Engineer: The target is a DUF2726 domain-containing protein from a Chloroflexota bacterium, possibly a single domain of it: MAQKRLGCLAIFFPRKGMNPETVALSSAAERLPLAFPYRPRKSMLSAAELVFYNVLKTAIGARFVILLKVGVSDLCEITSREVNQAAFNRIAAKRVDFVLCDPITLAPAVAIELDDSTHYRRDRAERDAFVNEVFRVIGVALIRHRVQSSYDPAALARWIDASLPPPSTRRPLRPAS

The starting design is a minibinder of 76 residues: MSKEYLKVLALSMRNIAEMVENGDDDNDEAFDLLISMLKIFIKKSKDPEAIKYAKSALKEVQDYVKEMEKRRKAKQ

The two are predicted to dock like this:
Amino acid sequence: MAQKRLGCLAIFFPRKGMNPETVALSSAAERLPLAFPYRPRKSMLSAAELVFYNVLKTAIGARFVILLKVGVSDLCEITSREVNQAAFNRIAAKRVDFVLCDPITLAPAVAIELDDSTHYRRDRAERDAFVNEVFRVIGVALIRHRVQSSYDPAALARWIDASLPPPSTRRPLRPAS
Amino acid sequence: MSKEYLKVLALSMRNIAEMVENGDDDNDEAFDLLISMLKIFIKKSKDPEAIKYAKSALKEVQDYVKEMEKRRKAKQ
């Protein structure tokens, strides 16, 4: 692997031929904290999430569109928000890793969380119960898959299909005559 | 079925390899995942040339991880 190059540190080393004012500005920048501490992500997904995503794409094909890192508040509407600010606050920071949406309407059908925890905790179960109830009320399945090094696309497709309501209760595109 | 499984596995290995080359020097989970996937590919592939390549890649990744571990311990 190639050795790491100088990235953002280059601004602290004046280039040959810089005038005194430019050198002074460079020195001042070195002494001041950065006012704008933002840089791009290298990827939206962790390595484990990327592996799952690749198999998920194969497993679902064109049946769904995949949305990533979706806020729970983006999946629902909160009725009478003026009097239900507490309801909004309880989900405001909650996100799910993947949401499978109808490819035409983009209506959400299944939310998926990738779980790398091997330890059960009571407080996690209580927090999960609230989020589970939100998903139950809005009619979007919330399913969890354990992190693995590889997945069988066919097995993943069956796992997803098991989470969907029977076809007679789903929004059909075209019923067979 | 097993053909599509190995195809997706190979794609994932390539993407993780690109992630570690272009990204974090300290992405231990990505390296561990790549090693695990290479071992699975070697076990399930029926193509002798693909197995030979995967074994060579596995050794290179494992050697690189050992070198990184040695450098990390030397800094402590």

How does it sit on the target?

Analyst: All structures and binding changes here are computed predictions, with nothing measured. The binder's first helix lays Glu4, Val8, Leu11, Ser12, Asn15, Ile16 and Met19 along a helical target surface formed by Ala47, Leu50, Val51, Asn54, Val55 and Thr58. Binder Tyr5 meets the target loop from Ser150 to Pro153, hydrogen bonding to Ser150. The binder's second helix adds Leu33 and Met37. This design is our reference until another outranks it.

Engineer: Each mutation I name is in the binder. What does valine in place of Ile40 do?

Analyst: It is predicted to impair binding. Ile40, in the second helix, only grazes target Ser149 and Ser150. Valine is one carbon smaller, but this design has no reliable pose, and such faint contacts don't explain the loss.

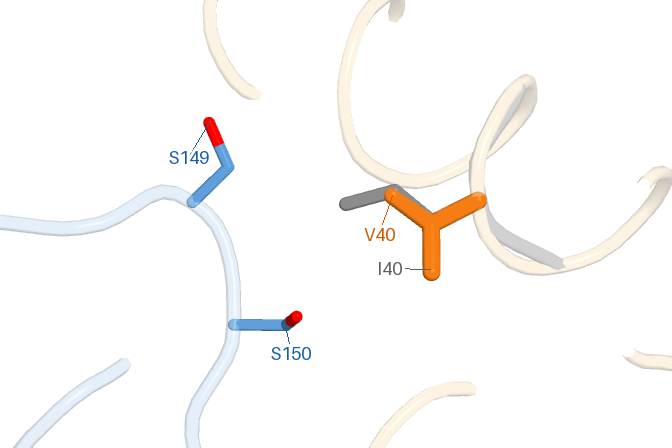
Valine in place of Ile40, overlaid on the earlier pose near target Ser149 and Ser150, with the old side chain gray, the new one orange and target residues blue. Throughout, dashed lines are the polar contacts of just the one model drawn; the text follows the consensus of the predictions, so the two can differ.

Engineer: And glutamate in place of Leu33, on the same helix?

Analyst: That is expected to reduce affinity sharply. Leu33 rests against target Ala47, Ala48 and Ser149. The new binding geometry is uncertain, but a carboxylate would plausibly have to shed water there with no positive partner to compensate.

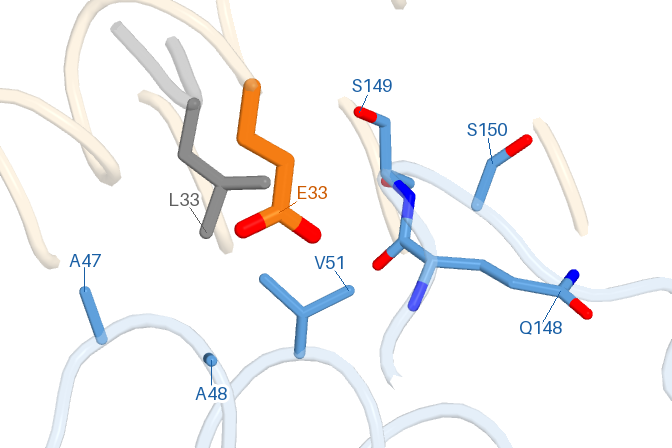
Glutamate in place of Leu33, overlaid on the earlier pose near target Ala47, Ala48 and Ser149.

Engineer: What about glutamine in place of Glu4, together with valine in place of Ile40?

Analyst: The pair is predicted to destabilize the complex. Glu4 lies against target Thr58, and glutamine keeps its shape while removing the charge. No dependable pose emerges. Since the valine is unfavorable alone, glutamine's own effect is unclear.

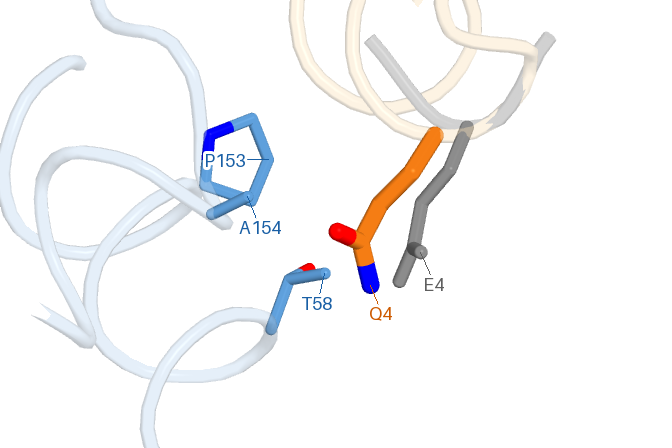
Glutamine in place of Glu4, overlaid on the earlier pose near target Thr58, Pro153 and Ala154.

Engineer: How does serine in place of Ile40 fare?

Analyst: It is predicted to impair binding, so the starting design remains the reference. Serine's placement near target Ser149 and Ser150 is unresolved. Both serine and valine shorten the side chain and favor helices less, so the cost may lie within the binder's own fold.

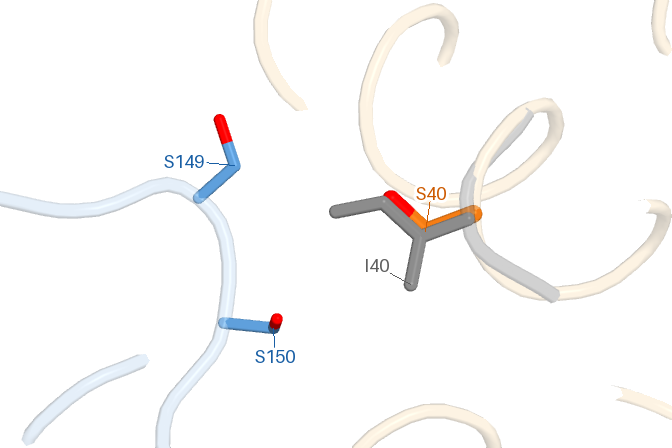
Serine in place of Ile40, overlaid on the earlier pose near target Ser149 and Ser150.

Engineer: On the first helix, what comes of serine in place of Asn15?

Analyst: This mutation is expected to enhance affinity, and the design becomes the reference. Serine keeps asparagine's contact with target Leu50 and adds a hydrogen bond to target Asn54, which its short hydroxyl side chain may be better placed to make. The pose also shifts, bringing binder Glu29 against target Ala47 and taking binder Tyr5 off target Pro153, so the bond may be only part of the reason.

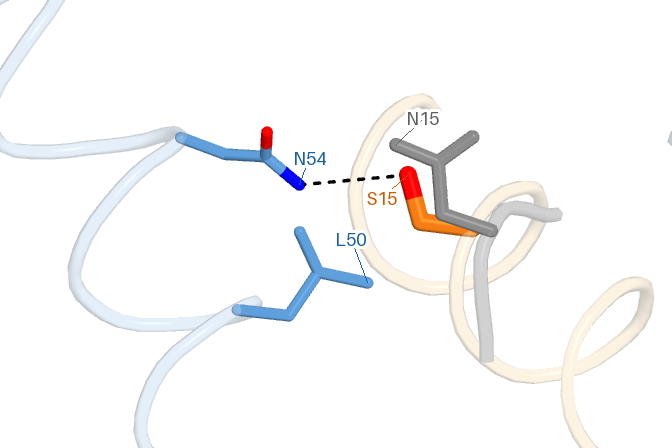
Serine in place of Asn15 beside target Leu50 and Asn54, with the old binder overlaid on the new pose.

Engineer: What about leucine in place of Val20, farther along that helix?

Analyst: Leucine is predicted to destabilize the complex. Valine brushes target Leu6, whereas leucine settles against target Leu9, and other binder residues gain contacts with target Cys8, Ile11 and Phe12. However, binder Ser12 loses its hydrogen bond to target Asn54, which may matter more than the added packing.

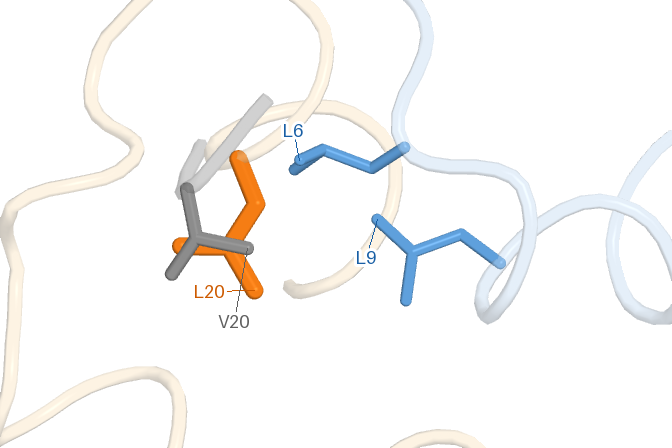
Leucine in place of Val20, with target Leu6 and Leu9.

Engineer: And leucine in place of Val65, in the third helix?

Analyst: Predicted binding is essentially unchanged, and the reference stays. Neither side chain keeps a lasting contact with the target. Binder Tyr64 newly meets target Arg5, without evident benefit.

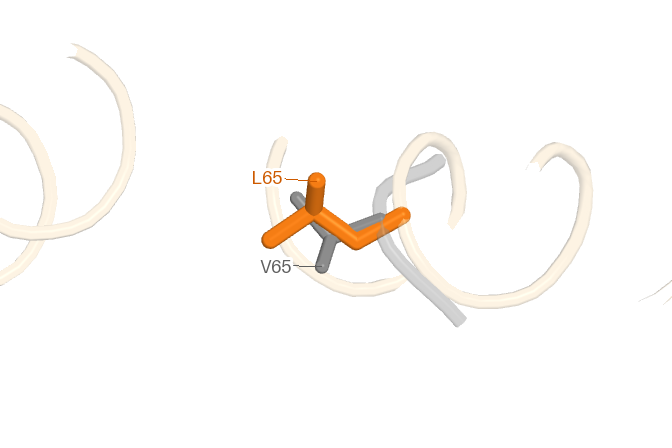
Leucine in place of Val65, with the old binder overlaid on the new pose and no target residue close enough to draw.

Engineer: Suppose a design has lysine in place of Arg14 and glutamate in place of Ile40.

Analyst: Together they are predicted to improve binding, and both enter the reference. Lysine, in the first helix, retains arginine's packing against target Phe12 but gives up the hydrogen bond to its backbone. Glu40 skims target Ser150, where isoleucine also skims Ser149. Elsewhere, binder Ser2 gains a hydrogen bond to target Asp152, which may contribute. Neither mutation can be credited separately, though position 40 evidently need not be hydrophobic in this setting.

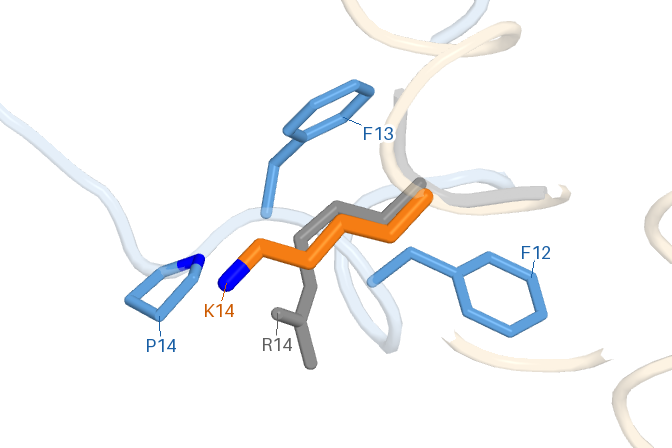
Lysine in place of Arg14, with target Phe12, Phe13 and Pro14.

Engineer: How about histidine in place of Glu18, with isoleucine in place of Ala57?

Analyst: This design is expected to reduce affinity greatly. In the first helix, Glu18 leans on target Phe13, which histidine hardly reaches. In the third, isoleucine turns alanine's glancing contact with target Cys8 into packing against Cys8 and Phe12. Binder Glu4 picks up target Pro153, but the bond from binder Ser2 to target Asp152 disappears. The losses may outweigh the gains, with neither mutation isolated as the cause.

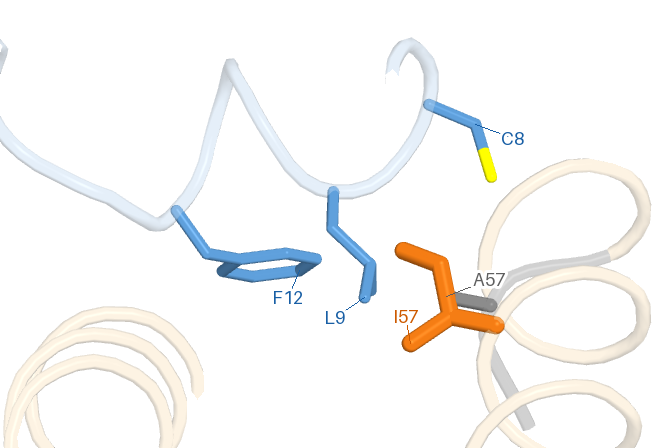
Isoleucine in place of Ala57, with target Cys8, Leu9 and Phe12.

Engineer: What does glutamate in place of Val61 do?

Analyst: It leaves expected affinity about level, so valine stays. This third-helix valine lightly touches target Leu6 and Leu9, while glutamate finds no steady partner. Other binder contacts with target Leu6, Cys8 and Leu9 also lapse, suggesting that this patch contributes little.

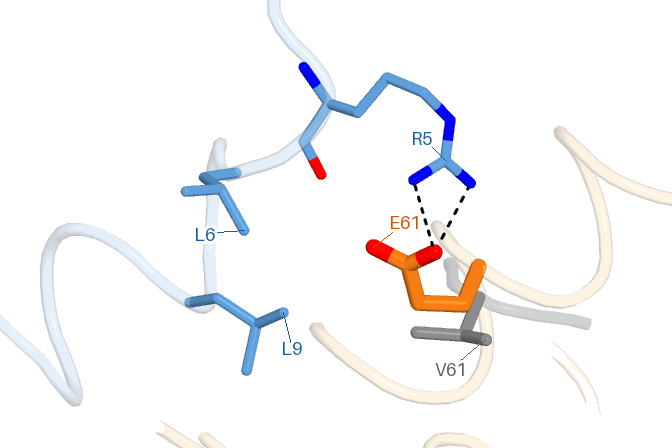
Glutamate in place of Val61, with target Arg5, Leu6 and Leu9.

Engineer: And valine in place of Ser2, in the loop before the first helix?

Analyst: It is predicted to destabilize the complex severely. Serine hydrogen bonds to target Asp152, whereas valine has no side-chain donor and makes no persistent target contact. That supports the inference that this bond anchors the end of the binder.

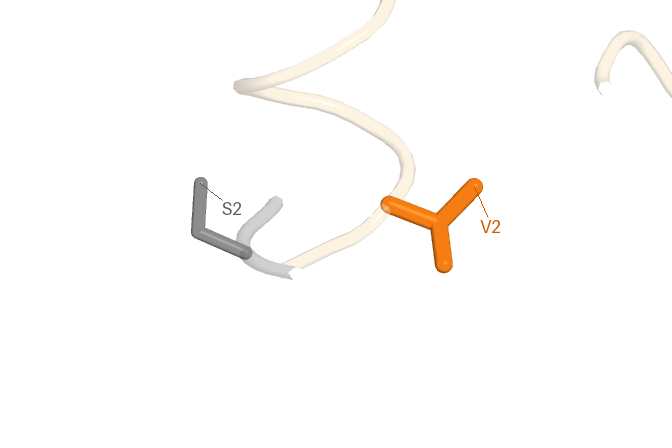
Valine in place of Ser2, with the old binder overlaid on the new pose and no target residue close enough to draw.

Engineer: What happens with asparagine in place of Ser12?

Analyst: Asparagine is predicted to stabilize the complex and joins the reference. Like serine, it touches target Val51 and hydrogen bonds to Asn54, but it also bonds to the Val51 backbone and packs against Asn54. Its longer amide, both donor and acceptor, seems suited to bridging the two. Meanwhile binder Met37 gains target Ser149, and binder Val8 leaves target Thr58.

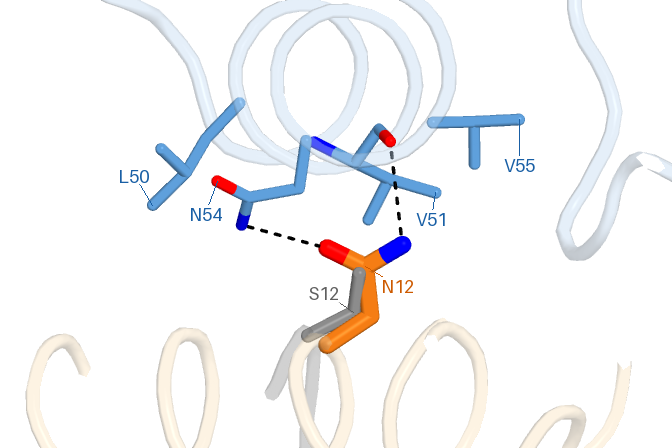
Asparagine in place of Ser12, with target Leu50, Val51, Asn54 and Val55.

Engineer: How does lysine in place of Met68 compare?

Analyst: It makes no appreciable difference to predicted binding and isn't kept. Neither residue engages the target steadily from this third-helix position. Binder Asn12 loses its packing against target Asn54, though its hydrogen bonds remain.

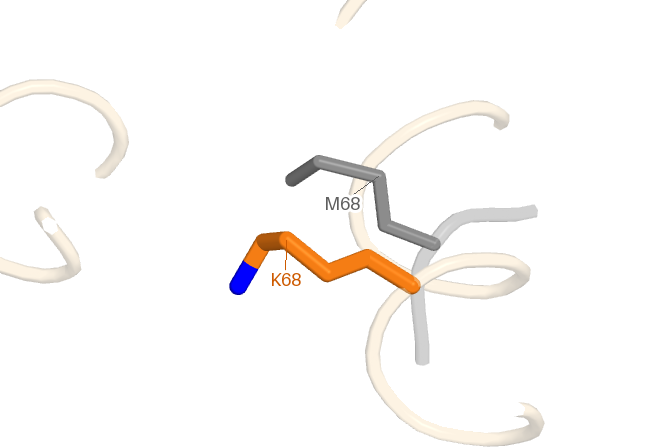
Lysine in place of Met68, with no target residue close enough to draw.

Engineer: What about threonine in place of Asn12?

Analyst: Threonine is predicted to impair binding heavily. There is no trustworthy pose to inspect, but its short, branched side chain probably cannot reproduce asparagine's bonds to target Val51 and Asn54. Branching next to the backbone may also suit the helix poorly.

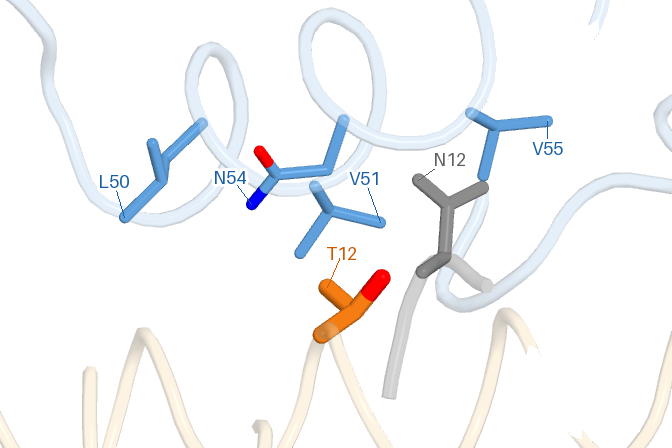
Threonine in place of Asn12, with target Leu50, Val51, Asn54 and Val55.

Engineer: And alanine in place of Asn12, with glutamate in place of Tyr53?

Analyst: The combination is expected to reduce affinity by a wide margin, so the reference holds. Alanine's methyl group cannot make asparagine's hydrogen bonds to target Val51 and Asn54. Binder Tyr53, in the third helix, has no consistent target contact, though replacing it could disturb the fold. With an uncertain pose, the two effects can't be separated.

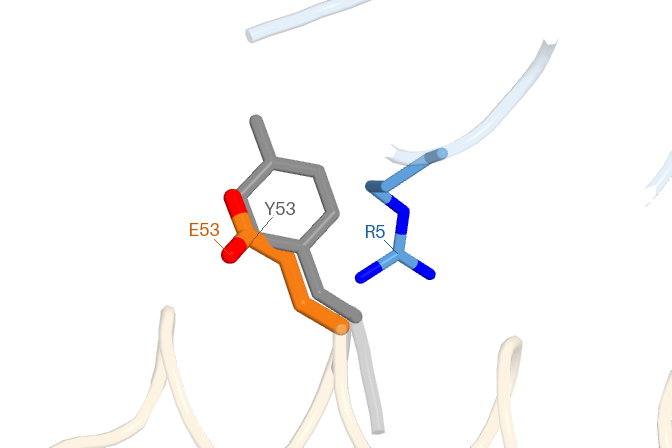
Glutamate in place of Tyr53, overlaid on the earlier pose near target Arg5.

Engineer: Which design comes out best overall?

Analyst: The one with asparagine in place of Ser12, lysine in place of Arg14, serine in place of Asn15 and glutamate in place of Ile40. Together these are predicted to improve binding greatly over the start, with a confidently modelled interface. Its sequence is: MSKEYLKVLALNMKSIAEMVENGDDDNDEAFDLLISMLKEFIKKSKDPEAIKYAKSALKEVQDYVKEMEKRRKAKQ

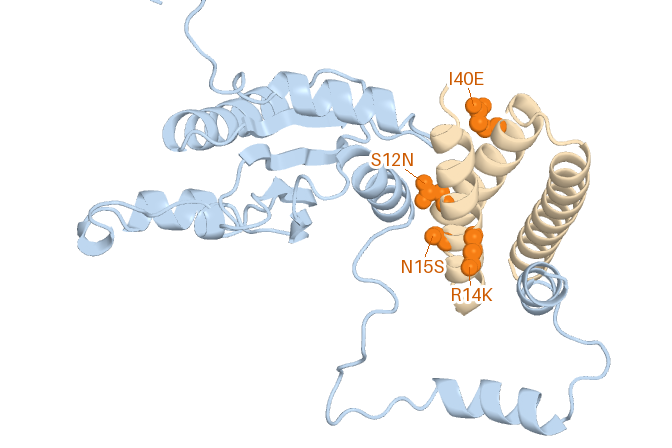
The whole final complex, with the target pale blue, the binder pale orange and the side chains that differ from the start as orange spheres.

Engineer: So what does this target want from a binder?

Analyst: The predictions favor well-placed hydrogen bonds amid hydrophobic packing. On the binder, that means asparagine at 12 for target Val51 and Asn54, serine at 15 for target Asn54, and serine at 2 for target Asp152. Leucine suits position 33, against target Ala47, Ala48 and Ser149.

Binder Val8, Leu11, Ile16, Met19 and Met37 supply more nonpolar packing, and Tyr5 covers the target loop at Ser150. Binder Asp24 forms a salt bridge with target Lys42, and binder Glu29 bonds to the backbone of target Ala47. No mutation tests those roles. Lys14 and Glu40 in the binder are supported only as a pair.

The predictions disfavor glutamate at 33, valine at 2, threonine at 12, and valine or serine at 40. They also argue against adding bulk toward the target's stretch from Leu6 to Phe12 when it costs a hydrogen bond to target Asn54 or Asp152.